Designing an antibody Fv against a viral tape-measure-like protein

The target is the tail-length tape-measure-like protein of Glossina hytrovirus, or possibly one domain of it.

Target sequence: MHILAATMNELKLLIQQAIRNTKELMQTIAVLGEQMPSKREEVEKSYRELIEKSEMLQTMIESLDTFHRNNEATIHHLKKINMFLEEEHARLKMKYLVL

Starting heavy and light chains, each numbered sequentially: VH: QVQLQESGAELVRPGASVKLSCKASGYTYTFNRINWVKQRPGQGLEWIGNIHLSFGITNYNQKFKDKATLTVDKSSNTAYIQLSSPTSEDSAVYYCTRKQELIPYWGQGTTLTVSA VL: DIQLTQSPALMSASPGEKVTMTCSASSSVIRLYWYQQKPRSSPKPWIYLTFFLVSGVPARFSGSGSGTSYSLTISSMEAEDAATYYCQQTLQRPFTFGGGTKLELK

Modelled complex:
């Protein structure tokens, strides 16, 4: 539990860093494309690769957030079931002791 | 080739919920999000939000978060936008868009008219 | 939110004139998209990633810019170029459009 939560946090931070690095590279390529029109075919290839990577990274972080929310909802539901079972067990124990 | 087919024009009464569709054809691995864009007559373009066709993950413009609900039917590769409690302010053309080869292609648009 | 301001809102040009319209961003956007829209039609992708013409767009069109300042240029106005042009950023959600430049034939 402890280790899994720390690992997911580290993974999200790494994905966020990769997204930032991709944006910085695209900024450099954008300036290059403006300054050197003769290089724009190479700029388009670099943009394609970086935009595709950025889309994959964005989908990964959104998928991790969705997985986390779904697990939280499941945990919450299971906690409610356990509370009900504990209350029922206590009621049965009380009834048994009175008898 | 036309890659996005939107549903036909709608005339609705105020408050009657409405659902518009955008059927995507052709395969894209990386760019599999449908964006929804609103255009009122004589007004500019507004991004409503998007949805991932494979995962159903949504992103909303905060302005539309209480107005629009985006869903997907994965088996038919169709995205939907549902507008809650429509008013005359919601009368507009609604477009869906998707990138193909880095280029964001647009559907033909669906005109929604909310009668007085 | 990143605001895009297009200038001018309305302009006219005679056939053969050079046309330049601008799109200014409230913060750096790295790259820009341009769309052409004629009445009763959906917006059409025109220029992608600041510089690149969509297939079928006439070579008289060009795009330039970086950072917060971008432009669309028509080297020689043609009658069919009369339309409304929109810019768009997709760096940061919500994705935003400029208010449009309506280009009329003089």
């Amino acid at each position: 539990m402890h280790i899994l939560a720390a690992t997911m946090n580290e993974l999200k931070l790494l994905i966020q860093q990769a997204i930032r690095n991709t944006k910085e590279l695209m900024q450099t390529i954008a300036v290059l494309g403006e300054q050197m029109p003769s290089k724009r075919e190479e700029v388009e290839k670099s943009y394609r690769e970086l935009i595709e990577k950025s889309e994959m990274l964005q989908t990964m972080i959104e998928s991790l957030d969705t997985f986390h929310r779904n697990n939280e909802a499941t945990i919450h539901h299971l906690k409610k079931i356990n509370m009900f079972l504990e209350e029922e067990h206590a009621r049965l124990k009380m009834k048994y002791l009175v008898l | 080739q036309v890659q996005l087919q939107e549903s036909g024009a709608e005339l609705v009464r105020p408050g009657a919920s409405v659902k518009l569709s955008c059927k995507a054809s052709g395969y894209t691995y990386t760019f599999n999000r449908i964006n929804w864009v609103k255009q009122r007559p004589g007004q500019g373009l507004e991004w409503i939000g998007n949805i991932h066709l494979s995962f159903g993950i949504t992103n909303y413009n905060q302005k539309f978060k209480d107005k629009a609900t985006l869903t997907v039917d994965k088996s038919s590769n169709t995205a939907y936008i549902q507008l809650s409690s429509p008013t005359s302010e919601d009368s507009a053309v609604y477009y869906c868009t998707r990138k193909q080869e880095l280029i964001p292609y647009w559907g033909q648009g669906t005109t929604l008219t909310v009668s007085a | 939110d990143i605001q895009l301001t297009q200038s001018p809102a309305l302009m006219s040009a005679s056939p053969g004139e050079k046309v330049t319209m601008t799109c200014s961003a409230s913060s750096s956007v790295i790259r820009l998209y341009w769309y052409q829209q004629k009445p009763r039609s959906s917006p059409k992708p025109w220029i992608y990633l600041t510089f690149f013409l969509v297939s079928g767009v006439p070579a008289r069109f060009s795009g330039s810019g970086s950072g917060t300042s971008y432009s669309l240029t028509i080297s020689s106005m043609e009658a069919e170029d009369a339309a409304t042009y929109y810019c768009q950023q997709t760096l940061q959600r919500p994705f935003t459009f400029g208010g449009g430049t309506k280009l009329e034939l003089k």

Every structure and every effect on binding below is a computer prediction, not a measurement.

Round 1. Heavy Arg33Lys and light Tyr48Gln are applied to the starting design, our first running best. Arg33 forms salt bridges with target Glu55 and Glu62 and a hydrogen bond with Thr59, while Tyr48 packs against and hydrogen-bonds to target Glu44. Predicted binding is far weaker, and no reliable pose emerges. Lysine keeps the charge but may not bridge several partners as arginine can; losing the tyrosine ring could matter as much.

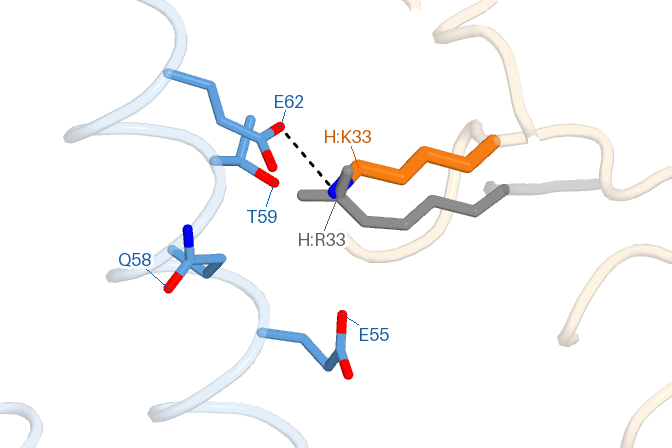
Heavy Arg33Lys near target Glu55, Thr59 and Glu62, with the old side chain gray, the new one orange and target residues blue. These views use one predicted model apiece and draw its polar contacts as dashes; the description keeps to bonds found in a majority of the models.

Round 2. Heavy Arg33Tyr replaces the same arginine, and light Ser28Tyr enlarges a residue that grazes target Gln27. The variant underperforms badly in silico and cannot be placed with confidence. Removing a positive charge from between glutamates is a plausible cause.

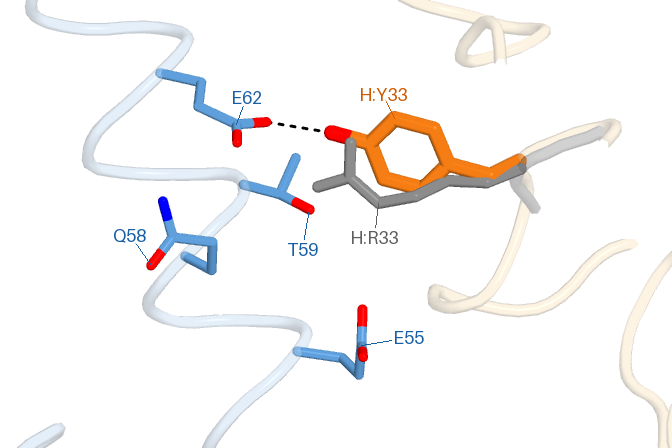
Heavy Arg33Tyr with target Glu55, Thr59 and Glu62.

Round 3. Light Ile30Trp/Leu49Phe enlarges two hydrophobic residues. Ile30 rests on target Lys23, Met26 and Gln27, and Leu49 on target Tyr47 and Ile51. The pair is predicted to impair binding severely, leaving the pose uncertain. One or both rings may be too bulky for these helical surfaces.

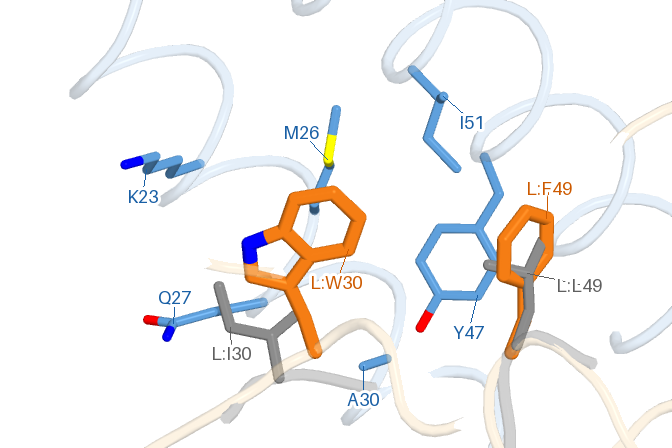
Light Ile30Trp/Leu49Phe with target Met26, Gln27, Tyr47 and Ile51.

Round 4. Light Leu91Gln/Arg93Asp changes a leucine lying against target Lys23 and an arginine paired with target Glu62. The modelled interaction gets much weaker, with no dependable binding geometry. Aspartate would be expected to repel Glu62, though the glutamine may contribute too.

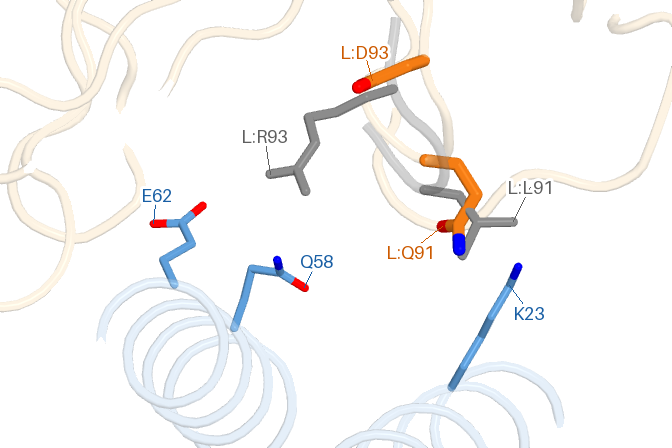
Light Leu91Gln/Arg93Asp with target Lys23 and Glu62.

Round 5. Heavy His52Leu/Leu102Asn comes with light Ile30Leu/Arg93Tyr. His52 brushes target Thr59, Leu102 packs against target Arg48 and Ile51, Ile30 covers the patch around target Met26, and Arg93 pairs with target Glu62. The set is predicted to diminish binding sharply. With changes so scattered and no trustworthy pose, the cause cannot be located.

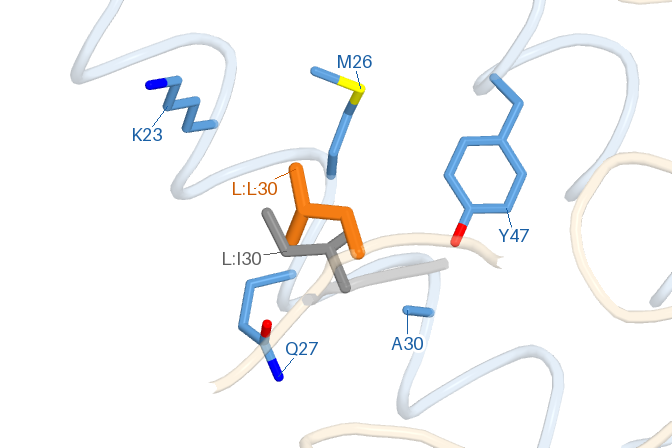
Light Ile30Leu overlaid on the earlier pose, with target Lys23, Met26 and Gln27.

Round 6. Heavy Phe31Val/Arg33Pro alters CDR-H1, where Phe31 lies across target Ile51, Glu52 and Glu55, and Arg33 links to target Glu55, Thr59 and Glu62. Predicted binding is far weaker, and the complex is poorly defined. Valine offers less packing surface, while proline removes the charge and may distort the backbone.

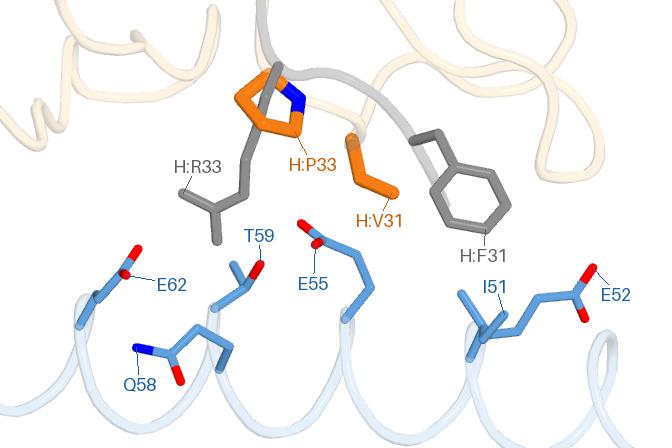
Heavy Phe31Val/Arg33Pro overlaid on the earlier pose, with target Ile51, Glu55 and Glu62.

Round 7. Heavy Phe55Leu/Leu102Gln changes a ring resting on target Thr59 and the CDR-H3 leucine against target Arg48 and Ile51. The pair is predicted to improve binding and becomes the running best. Leu55 only skims target Thr59 and Ser63. Gln102 keeps leucine's contacts, reaches target Glu52 and hydrogen-bonds to Glu55, probably because it is long enough both to pack and to present an amide. Nearby, heavy Lys99 gains a salt bridge to Glu55, heavy Thr30 loses its packing and heavy Phe31 shifts toward target Met56. Gln102 is the likelier contributor, but it is not tested alone.

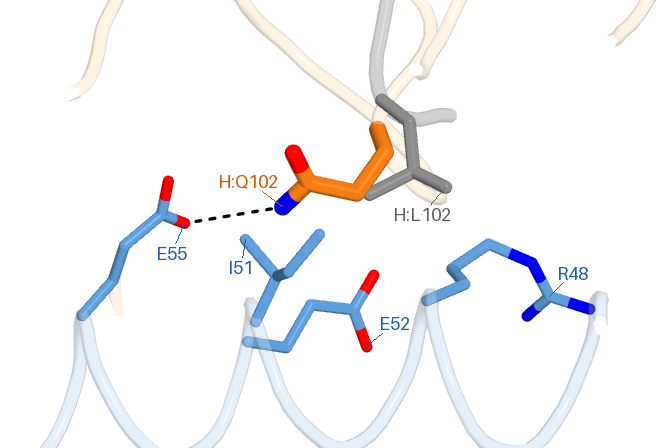
Heavy Leu102Gln with target Arg48, Ile51, Glu52 and Glu55.

Round 8. Light Phe52Leu/Arg93Asp replaces a ring lying on target Arg40 and Glu44, along with the arginine facing target Glu62. The variant falls far below the running best in silico and finds no convincing pose. As in round 4, charge repulsion is a suspect, so the cost of losing the ring is unclear.

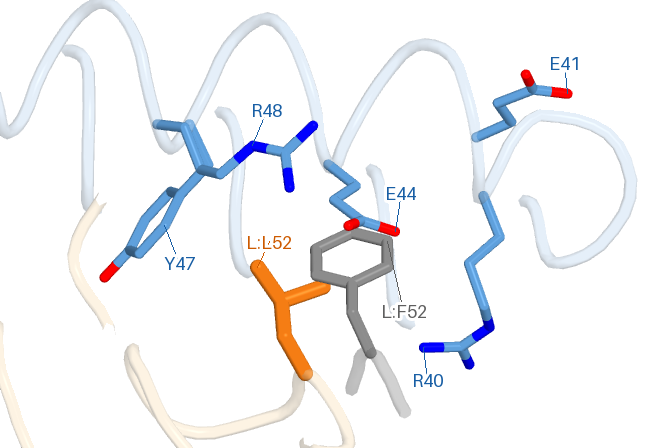
Light Phe52Leu with target Arg40 and Glu44.

Round 9. Heavy Phe31Tyr adds a hydroxyl to the ring on target Met56, and light Arg93Ser removes a salt bridge to target Glu62. Predicted binding is essentially unchanged, and neither substitution is kept. Neither new residue holds a lasting target contact. The Arg93 bridge therefore looks dispensable here, and a small neutral residue may be easier to tolerate than an acid.

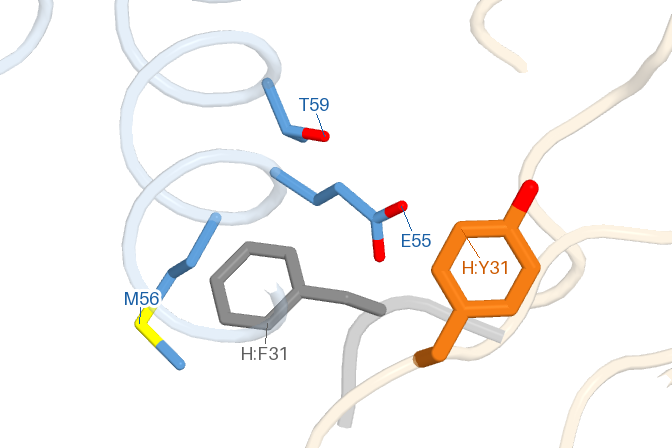
Heavy Phe31Tyr with target Glu55, Met56 and Thr59.

Round 10. Heavy Phe31Tyr/Glu101Ala is combined with light Tyr48Arg/Phe51Glu. Phe31 touches target Met56, and Glu101 now only grazes target Arg48 and Glu52. Tyr48 hydrogen-bonds to target Glu44, while Phe51 covers target Gly33, Glu34 and Arg40. The modelled interaction gets far weaker, with no credible pose. Both light substitutions swap a ring for a charge, and Glu51 might repel target Glu34.

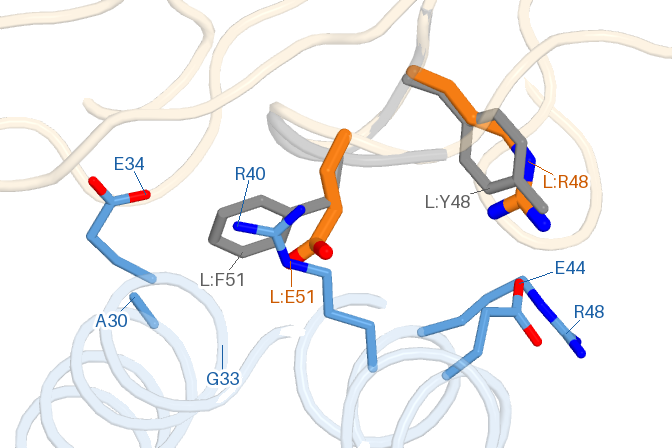
Light Tyr48Arg/Phe51Glu overlaid on the earlier pose, with target Glu34, Arg40 and Glu44.

Round 11. Heavy Ile57Leu/Gln102Gly joins light Ile30Leu/Phe51Tyr. Ile57 rests on target Glu62 and Ser63, Gln102 spans target Arg48 to Glu55, Ile30 sits by target Met26, and Phe51 covers the patch around target Gly33. The set is predicted to impair binding. Leu57 keeps the same partners. Leu30 trades packing on target Lys23 and Met26 for a backbone hydrogen bond to Tyr47, and Tyr51 hydrogen-bonds to the target backbone at Ala30 and Glu34. Heavy Glu101 regains its original salt bridge to target Arg48. Gly102, however, loses the Glu55 bond and most of its packing, which may outweigh these additions.

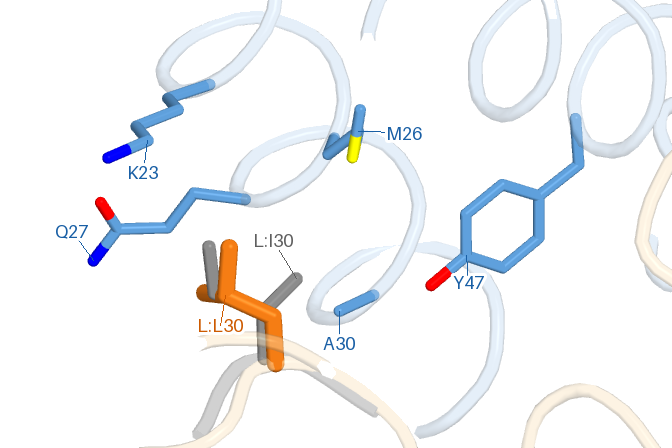
Light Ile30Leu with target Lys23, Met26, Gln27 and Tyr47.

Round 12. Heavy Asn59Arg/Glu101Gln accompanies light Tyr48Met/Leu91Gln. Asn59 lightly touches target Glu62, as Glu101 does target Arg48 and Glu52, and Leu91 target Lys23. Tyr48 hydrogen-bonds to target Glu44. Predicted binding is much weaker, and the pose is unresolved. Methionine cannot supply tyrosine's hydroxyl, the clearest chemical loss, although the other changes may share the blame.

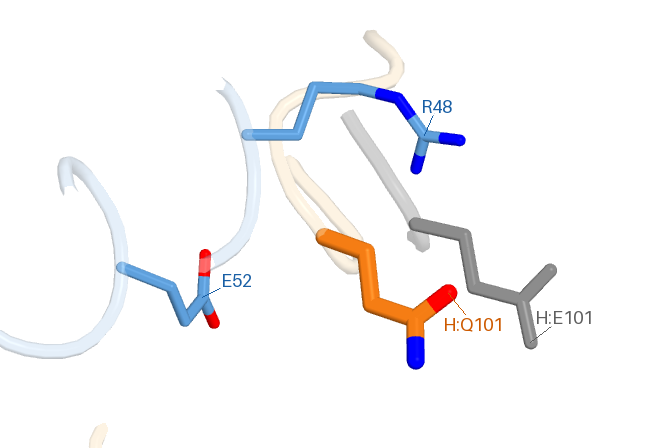
Heavy Glu101Gln with target Arg48 and Glu52.

Round 13. Light Leu49Tyr/Phe52Tyr alters CDR-L2, where Leu49 packs against target Tyr47, Arg48 and Ile51, and Phe52 against target Arg40 and Glu44. This is predicted to diminish binding greatly, and no firm placement results. Together with round 3, it suggests that position 49 lacks room for a ring.

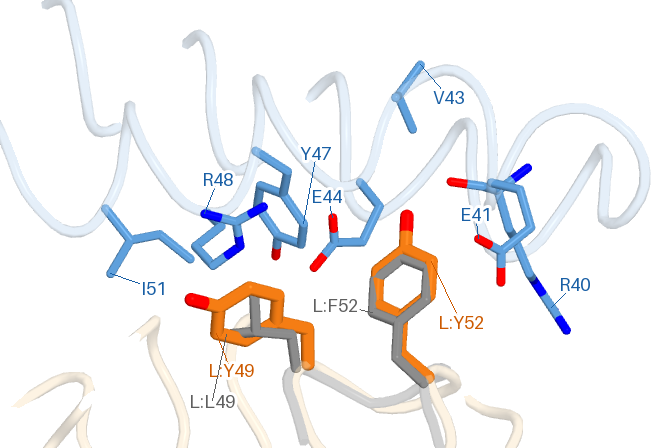
Light Leu49Tyr/Phe52Tyr overlaid on the earlier pose, with target Arg40, Glu44, Tyr47 and Ile51.

Round 14. Heavy Phe31Tyr/Glu101Arg is paired with light Arg31His/Leu49Val. Phe31 touches target Met56, Glu101 skims target Arg48 and Glu52, Arg31 lies on target Ile51, and Leu49 meets target Tyr47, Arg48 and Ile51. The variant outperforms the running best in silico, and all four substitutions carry forward. Tyr31 packs against target Glu55 and Met56, His31 stays on Ile51, and Val49 retains Tyr47 and Ile51. Light Ile30 slips off target Lys23 and Gln27. The smaller light-chain residues may fit better around Ile51. Arg101 packs against target Arg48 despite their like charges, so the contacts do not fully explain the gain.

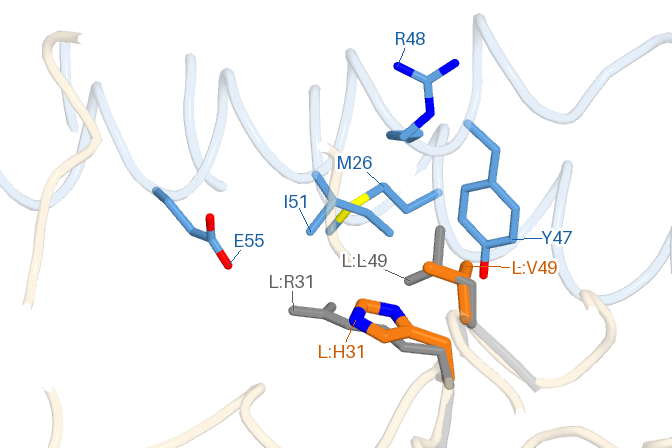
Light Arg31His/Leu49Val with target Tyr47, Arg48 and Ile51.

Round 15. Heavy Tyr31Ile and light Phe51Gln replace the ring on target Glu55 and Met56 and the ring on target Gly33, Glu34 and Arg40. The modelled interaction gets far weaker. Ile31 makes no persistent contact, and Gln51 is left with a backbone hydrogen bond to target Arg40. Light Phe52 also loses Arg40, and light Gly65 its backbone bond to target Glu34. Broad aromatic faces probably help seat these loops.

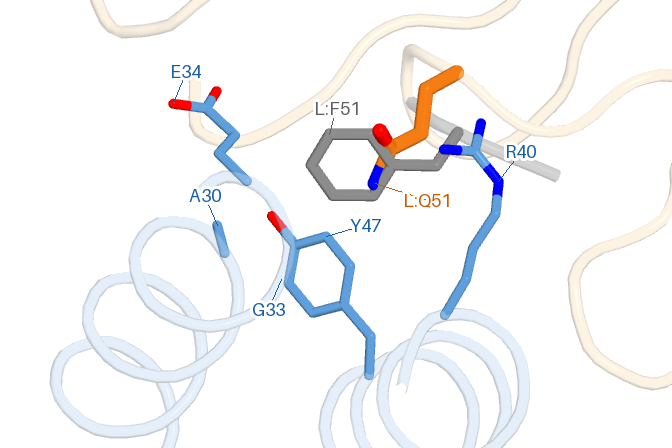
Light Phe51Gln with target Gly33, Glu34 and Arg40.

The best design overall comes from round 14 and carries heavy Phe31Tyr/Phe55Leu/Glu101Arg/Leu102Gln and light Arg31His/Leu49Val. Its predicted binding is far stronger than the starting design's, though confidence in the interface is only moderate.

Final sequences: VH: QVQLQESGAELVRPGASVKLSCKASGYTYTYNRINWVKQRPGQGLEWIGNIHLSLGITNYNQKFKDKATLTVDKSSNTAYIQLSSPTSEDSAVYYCTRKQRQIPYWGQGTTLTVSA VL: DIQLTQSPALMSASPGEKVTMTCSASSSVIHLYWYQQKPRSSPKPWIYVTFFLVSGVPARFSGSGSGTSYSLTISSMEAEDAATYYCQQTLQRPFTFGGGTKLELK

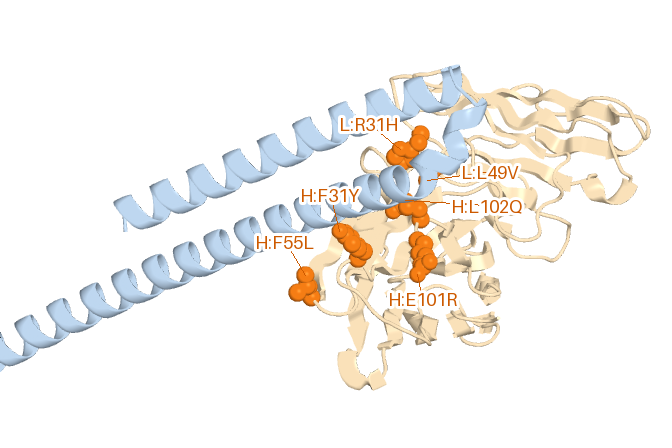
The final complex, with the target pale blue, the binder pale orange and side chains that differ from the start as orange spheres.

What does this target want? Substitutions always come in groups here, so each preference is an inference. Along the acidic stretch containing target Glu55 and Glu62, the predictions favor positive charges and hydrogen-bond donors: heavy Arg33, Lys99 and Asn59, with a glutamine at heavy 102 that both packs and reaches Glu55. They also favor an aromatic ring at heavy 31, beside target Met56.

Around target Tyr47 and Ile51, they favor modest size, with valine at light 49 and histidine at light 31. Light Ile30 is best left on target Met26. The surface from target Gly33 to Glu44 appears to suit the rings of light Tyr48, Phe51 and Phe52.

The predictions argue against replacing heavy Arg33 or light Tyr48, shrinking heavy 102 to glycine, placing a ring at light 49 or putting a polar, non-aromatic residue at light 51. Light 93 seems able to give up its salt bridge, but an acid there, facing target Glu62, is disfavored.